Interviewer: The target is a bacterial NIPSNAP domain-containing protein: MSEEANVIQELRIYRFHPGQKKTFLKEFRKARLFMKKYGVTFVAAWENPDRDDEFIWMRSFADAKAREKAIEAYYGSPEWQKIVGRIRPTIRRREVRVMKELKVPARG

The starting binder is a nanobody: QVQLQESGGGLVQAGGSLRLSCAASGTIDRIFLMGWYRQAPGKEREFVAAIRRKGKTMYADSVKGRFTISRDNAKNTVYLQMNSLKPEDTAVYYCAVNWRSRREGDLDFYWGQGTQVTVSS

Here is the predicted structure of the unmutated complex.
């Protein structure tokens, strides 16, 4: 049983080269199909209503050790090798935050 | 940055063999996986084979049993031994690396310039 206090989440913000968001999303949908298989938990995805070249998403891992294992398995997978050559060139810039929950109660 | 230099391509008759080499240089301490992709005229670039730093290999179904990927960690060089070559193996072969970013939990991906393999019938 995994403890909540050890969960690691990543907030990931991508900016695309001009006109490349549609190509990215096409390939990202393929990438999504095998995330769970390799220990990557998809949480959610968003776009920025003020920018048409941005994609924001989160993924989750049970702890730091699970994160390292899943990243190695996922990006070393045959499925990823099949798409990486098309998806990675669409991304102009990446920002990533590795996060742990911080409890912030409503009264202090 | 990682720089890749492919070699070993050429013209060979069907049934023959070729050995491709790819040497990596630059910021190589974080290379996680090296491999080969190929692109035939009018087709998408497709995965051929890859090898992880610890030696685990992966192959596309179309090349299993005919191609062998291997690695020399001291030279940061990957080799693709291609046996029993067929005309459908004709393509530009690209060496590729997956490079692990220390902070972001991501892999960067780079291709070389490619080397031509032509298999005549």

With residues numbered sequentially along each chain, how does it sit?

Designer: All structures and binding changes here are computed predictions, not laboratory measurements. The nanobody's CDR1, CDR2 and framework cover a helical stretch of the target from Glu72 to Arg86. CDR3 reaches the target's strands, where its acidic residues pair with Arg12 and Arg94.

Interviewer: What does phenylalanine 109 to tyrosine do in CDR3?

Designer: Predicted affinity is about the same. The ring keeps its contact with the target's Val84 and adds a hydrogen bond to Trp80, but backbone bonds to the target's Arg12 and Arg59 disappear, perhaps offsetting that. The starting design remains the parent sequence, the best so far.

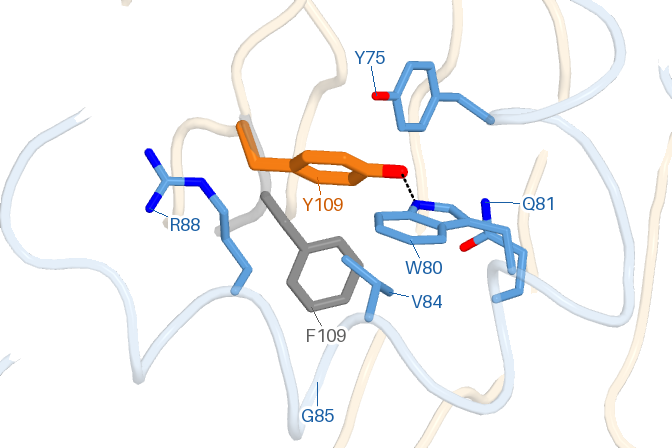
Phenylalanine 109 to tyrosine near the target's Trp80 and Val84, with the old side chain gray, the new one orange and target residues blue. Here and below, any dashes link polar atoms that lie close in one sampled model; the text counts only contacts that most of the models share.

Interviewer: And arginine 100 to tyrosine, in the same loop?

Designer: Predicted binding holds level, so the parent sequence stays. Arginine only grazes the target's Glu72 and tyrosine finds no lasting partner, so little seems at stake in this pose.

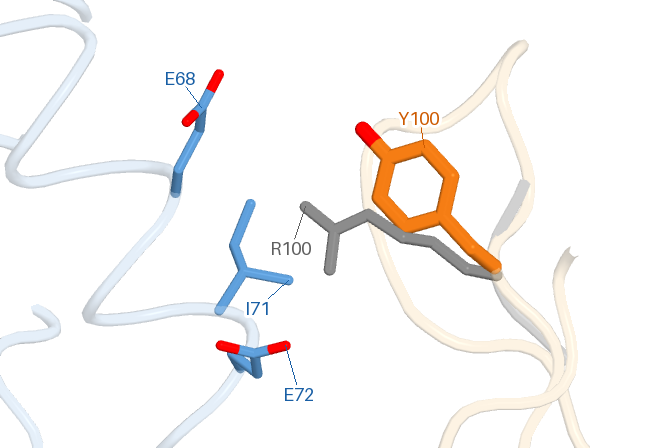
Arginine 100 to tyrosine, with the target's Glu68, Ile71 and Glu72.

Interviewer: What about phenylalanine 32 to tryptophan in CDR1, with aspartate 106 to threonine in CDR3?

Designer: Together they leave predicted affinity essentially unchanged and are not kept. Tryptophan still rests against the target's Glu72 and Gly76, adding a hydrogen bond to Glu72. Threonine touches the target's Tyr75 but gives up aspartate's salt bridges to Arg12 and Arg94. A gain could be masking a loss.

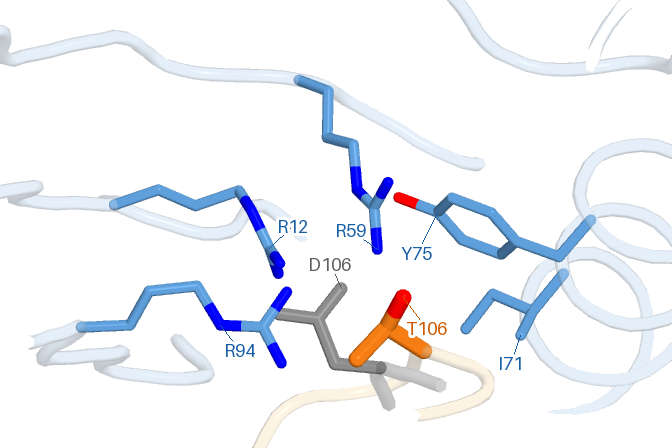
Aspartate 106 to threonine, with the target's Arg12, Tyr75 and Arg94.

Interviewer: How does phenylalanine 109 to tryptophan fare?

Designer: It is an equally good predicted binder, and the parent sequence stands. The larger ring reaches the target's Trp80 and Arg88 as well as Val84. As with tyrosine, though, CDR3 loses backbone bonds to the target's Arg12 and Arg59, so extra bulk may simply trade contacts.

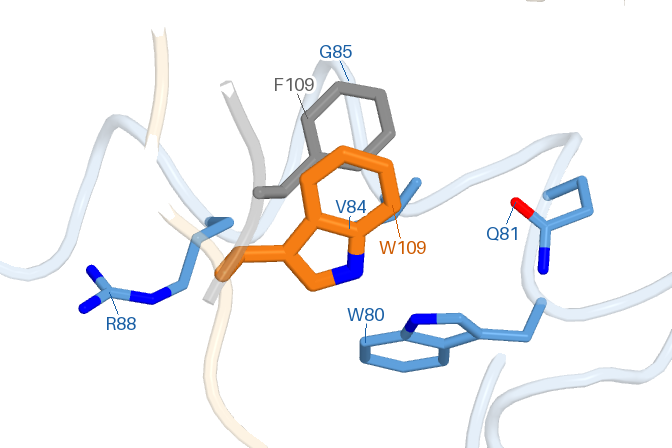
Phenylalanine 109 to tryptophan, with the target's Trp80, Val84 and Arg88.

Interviewer: Take leucine 33 to lysine in CDR1, plus arginine 100 to methionine.

Designer: This pair is predicted to diminish binding and is dropped. Leucine lies against the target's Gly76 and Gln81, where a charge may be unwelcome. But the new design has no reliable modelled pose, so neither substitution can be singled out.

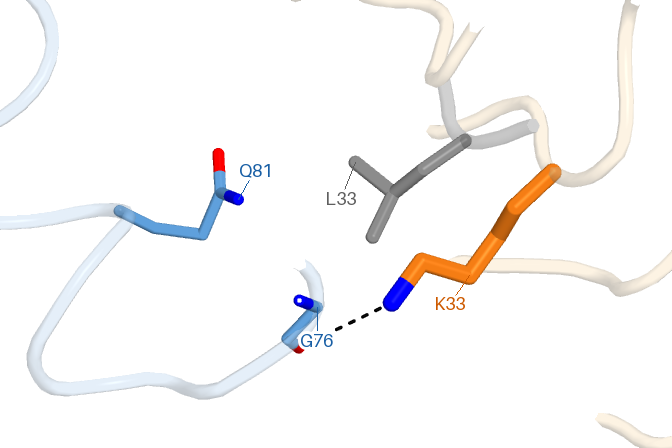
Leucine 33 to lysine, with the target's Gly76 and Gln81.

Interviewer: What happens with aspartate 106 to glutamine?

Designer: Predicted affinity hardly moves, leaving the parent sequence in place. A hydrogen bond to the target's Arg12 replaces the salt bridges, and neighboring backbone bonds go too. The contacts don't explain why this costs so little.

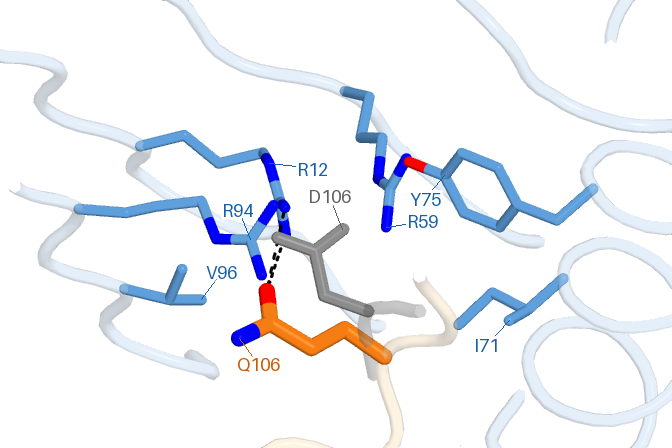
Aspartate 106 to glutamine, with the target's Arg12, Tyr75 and Arg94.

Interviewer: And glutamate 104 to lysine with leucine 107 to valine, both in CDR3?

Designer: That design is a better predicted binder and becomes the parent sequence. Val107 preserves the contact with the target's Tyr75 and adds a backbone bond to Arg88, while the binder's Trp111 reaches the target's Pro89. Lys104 replaces a salt bridge to the target's Arg94 with a like-charge approach, normally unfavorable. The loop may settle better overall, but the two effects can't be separated.

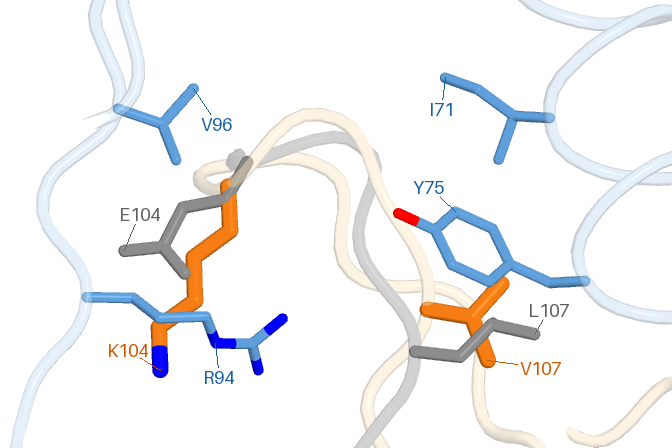
Glutamate 104 to lysine and leucine 107 to valine, with the target's Tyr75, Arg94 and Val96.

Interviewer: In CDR2, what does arginine 52 to threonine do?

Designer: It makes no appreciable difference to predicted binding and is set aside. Arginine hydrogen-bonds to the backbone of the target's Gly76, whereas the shorter threonine makes no consistent contact. That bond appears dispensable here.

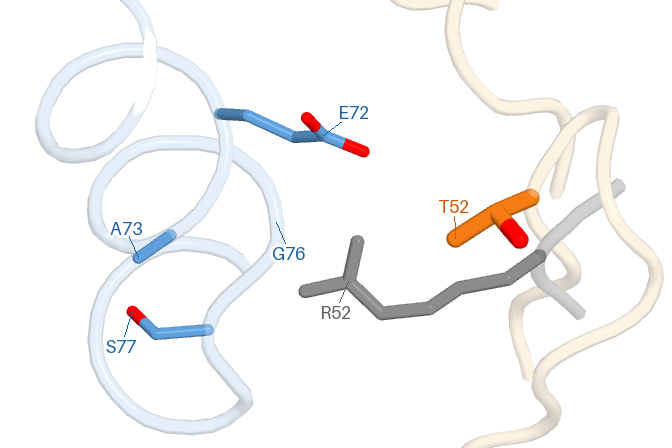
Arginine 52 to threonine, with the target's Glu72, Gly76 and Ser77.

Interviewer: How about asparagine 98 to leucine in CDR3, alongside aspartate 106 to tyrosine?

Designer: We expect a weaker binder, so neither carries forward. Asparagine only brushes the target's Tyr75 and Gln81, and leucine settles against Tyr75. Tyrosine forfeits the salt bridges to the target's Arg12 and Arg94, just grazing Arg67, and the pose shifts. Either substitution could be responsible.

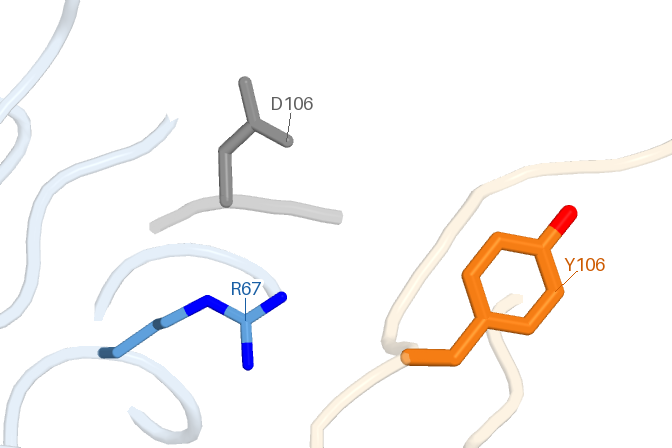
Aspartate 106 to tyrosine near the target's Arg67, with the old binder laid onto the new pose.

Interviewer: What comes of phenylalanine 32 to isoleucine?

Designer: Predicted affinity is similar, and the parent sequence is retained. Isoleucine keeps the contact with the target's Glu72 but loses Tyr75, suggesting that an aromatic ring is optional here.

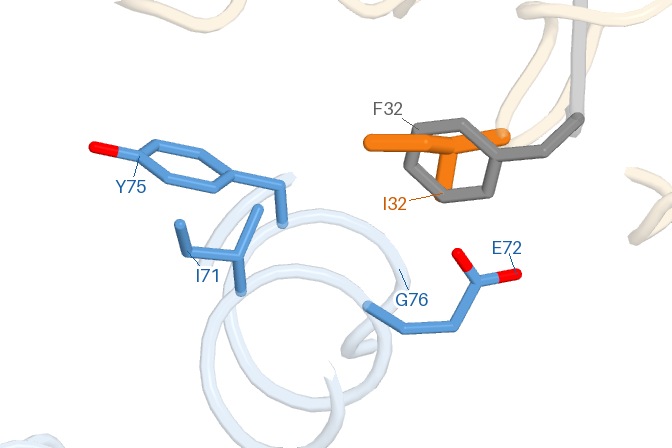
Phenylalanine 32 to isoleucine, with the target's Glu72, Tyr75 and Gly76.

Interviewer: Consider leucine 33 to alanine, methionine 58 to leucine in CDR2, and phenylalanine 109 to valine.

Designer: The combination is predicted to boost binding, and all three enter the parent sequence. Ala33 largely withdraws from the target's Gly76 and Gln81. Leu58 touches the target's Lys82 as well as Pro78, and Val109 leaves Val84 but stays against Arg88. The binder's Asp106 also gains a salt bridge to that arginine. Smaller side chains may allow a closer fit, though no one substitution earns the credit.

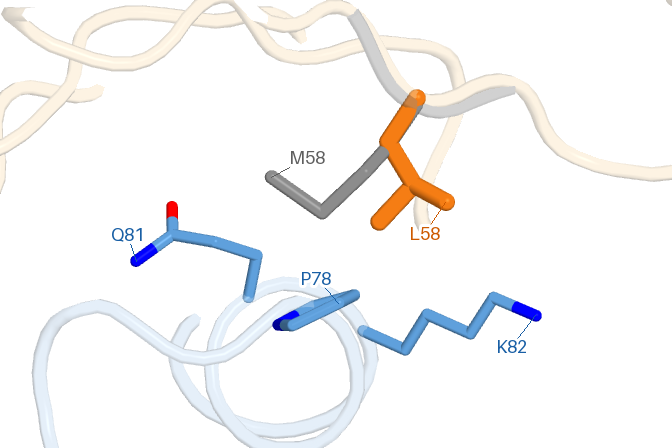
Methionine 58 to leucine near the target's Pro78, Gln81 and Lys82, with the old binder laid onto the new pose.

Interviewer: And asparagine 98 to glutamine?

Designer: Predicted affinity is much higher, making this the new parent sequence. Asparagine only skims the target's Trp80, Gln81 and Val84. Glutamine hydrogen-bonds to the first two and nestles against the third. One extra methylene apparently brings the amide within reach of its partners.

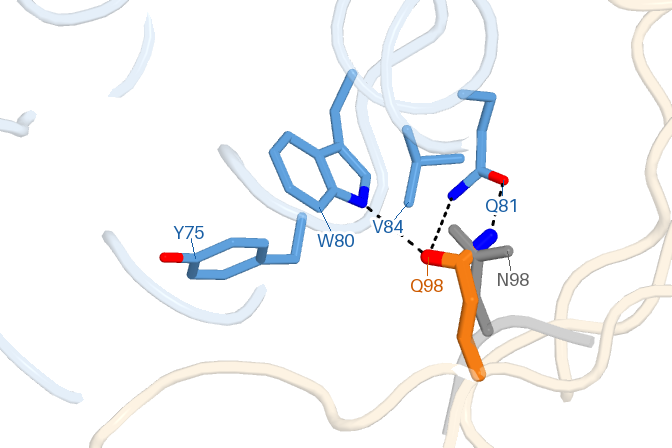
Asparagine 98 to glutamine, with the target's Trp80, Gln81 and Val84.

Interviewer: What about alanine 50 to serine in CDR2, with glutamine 98 to tyrosine?

Designer: This is a far poorer predicted binder and is discarded. Serine loosens alanine's contact with the target's Gln81. Tyrosine still touches the target's Trp80, Gln81 and Val84, but without glutamine's hydrogen bonds. Filling the space probably isn't enough, although serine may share the cost.

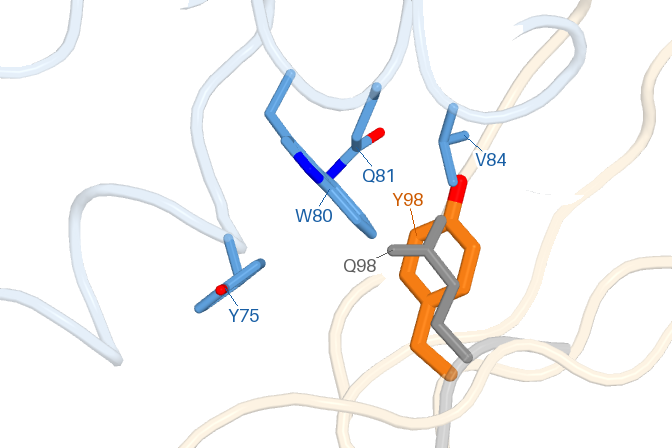
Glutamine 98 to tyrosine, with the target's Trp80, Gln81 and Val84.

Interviewer: How does arginine 100 to glycine turn out?

Designer: Predicted affinity is lower, so arginine stays. In this parent sequence it forms a salt bridge with the target's Glu72, which glycine cannot, and the binder's Arg53 takes over that partner. The earlier tyrosine may have been tolerated because Arg100 was then scarcely engaged. Glycine could also loosen the loop.

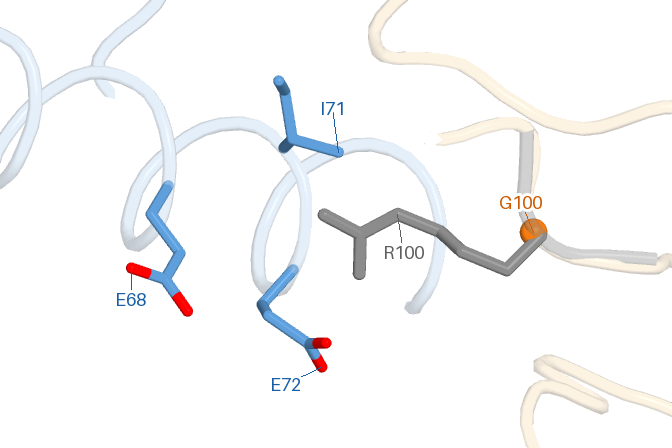
Arginine 100 to glycine, with the target's Glu68, Ile71 and Glu72.

Interviewer: And leucine 58 to asparagine, with glycine 105 to isoleucine in CDR3?

Designer: They are predicted to diminish binding sharply, and both are left behind. Asparagine keeps the contact with the target's Pro78 but loses Gln81. Isoleucine meets the target's Val96, while glycine's backbone bond to Arg59 vanishes. A branched side chain may distort the loop, or the polar asparagine may suit its patch poorly.

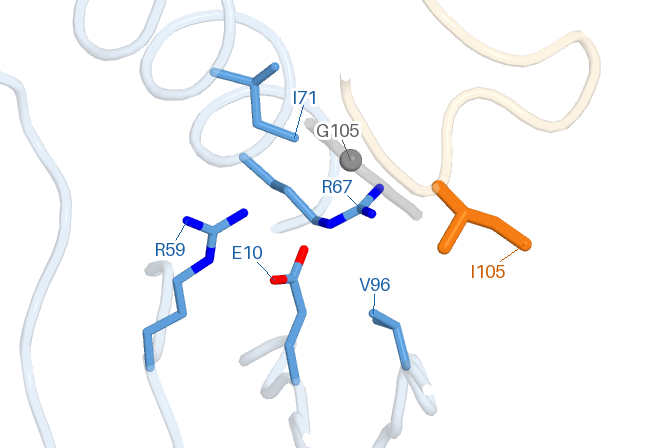
Glycine 105 to isoleucine, with the target's Arg59 and Val96.

Interviewer: What does leucine 58 to proline do?

Designer: The design is expected to bind about as strongly, and leucine remains. Both side chains lie against the target's Pro78 and Gln81, so this patch seems to accept different nonpolar shapes.

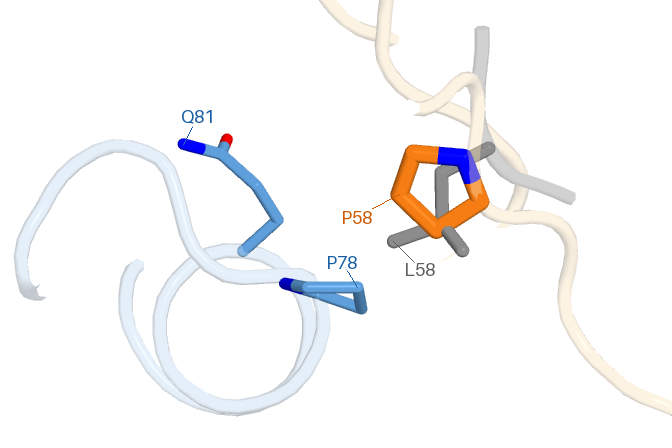
Leucine 58 to proline, with the target's Pro78 and Gln81.

Interviewer: Take arginine 53 to glycine in CDR2, with aspartate 106 to asparagine.

Designer: Predicted affinity is far lower, and the parent sequence holds. Neither residue at 53 has a stable target contact. Aspartate bridges the target's Arg12, Arg88 and Arg94, while neutral asparagine only hydrogen-bonds to Arg12 and touches Arg94. With Arg88 engaged and the binder's Glu104 gone, this charge may matter more than it did at the start, but Gly53 could contribute too.

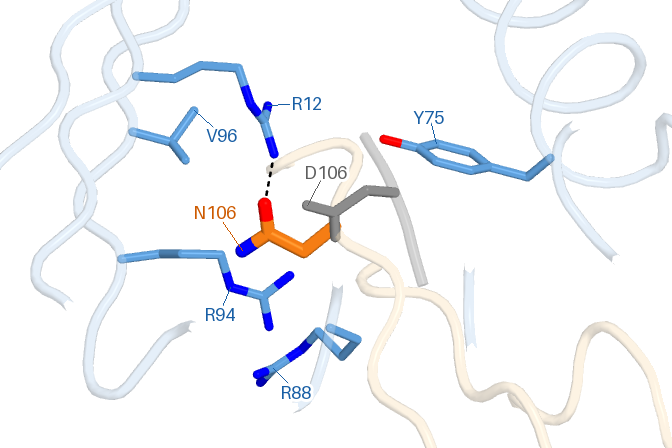
Aspartate 106 to asparagine, with the target's Arg12, Arg88 and Arg94.

Interviewer: What about phenylalanine 32 to methionine?

Designer: It is expected to be a stronger binder and takes over as the parent sequence. Methionine stays against the target's Glu72 and Tyr75 but leaves Gly76. The binder's Arg53 regains a salt bridge to the target's Glu72, and its Arg100 reaches the target's Ile71. A flexible, unbranched chain may accommodate those neighbors better than the rings or isoleucine do.

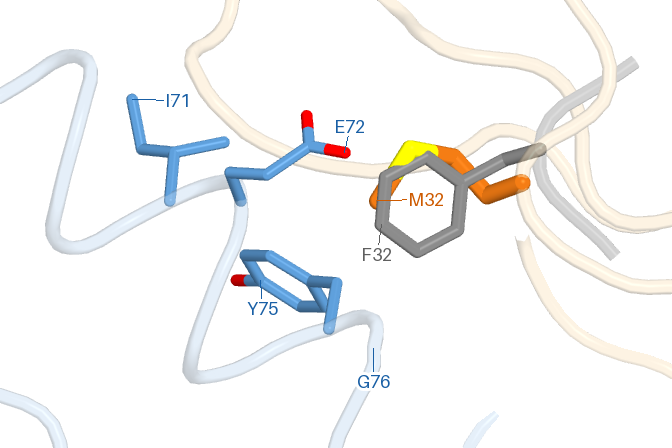
Phenylalanine 32 to methionine, with the target's Ile71, Glu72 and Tyr75.

Interviewer: And aspartate 106 to tyrosine on its own?

Designer: Predicted affinity is much lower, so aspartate stays. Tyrosine lies against the target's Arg94 and Val96 and bonds to the Val96 backbone, but the salt bridges to Arg12, Arg88 and Arg94 are gone. The pose shifts, and the binder's Met32 and Arg53 lose the target's Glu72. Lost charge and added bulk probably both count.

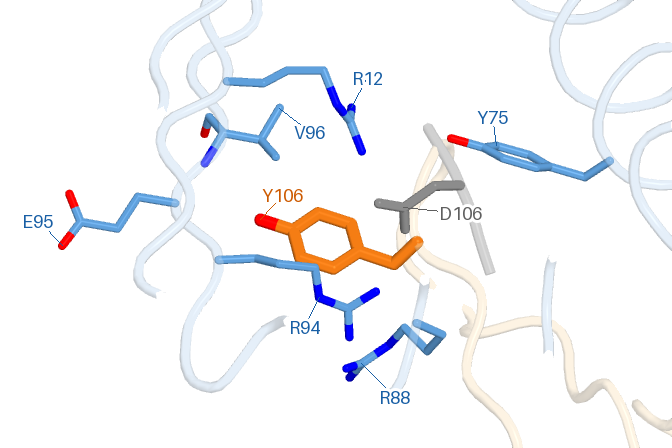
Aspartate 106 to tyrosine, with the target's Arg12, Arg88, Arg94 and Val96.

Interviewer: Which design is best overall?

Designer: The one carrying Met32, Ala33, Leu58, Gln98, Lys104, Val107 and Val109. It has a confidently modelled interface and is a far better predicted binder than the start.

Its sequence is: QVQLQESGGGLVQAGGSLRLSCAASGTIDRIMAMGWYRQAPGKEREFVAAIRRKGKTLYADSVKGRFTISRDNAKNTVYLQMNSLKPEDTAVYYCAVQWRSRRKGDVDVYWGQGTQVTVSS

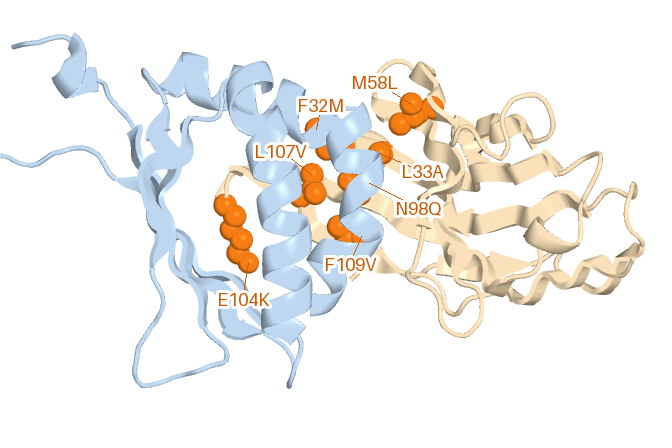
The whole final complex, with the target pale blue, the binder pale orange and side chains that differ from the start as orange spheres.

Interviewer: What does this target want from a binder?

Designer: The predictions favor glutamine at binder position 98, bonding to the target's Trp80 and Gln81, and aspartate at 106, among the target's Arg12, Arg88 and Arg94. They favor arginine at 100, facing the target's Glu68 and Glu72, and flexible methionine at 32, against Glu72 and Tyr75. A nonpolar residue at 58 suits the target's Pro78. Small side chains at 33, 107 and 109 fit well, though they, like Lys104, are supported only in combination.

The predictions argue against tyrosine at 106 and glycine at 100 once those positions' salt bridges are established, and larger rings at 109 bring no gain. On the weaker evidence of paired substitutions, they also discourage lysine at 33, replacing Gly105 with something bulky, a nonpolar or aromatic residue at 98, and removing the charge at 106 from the finished loop.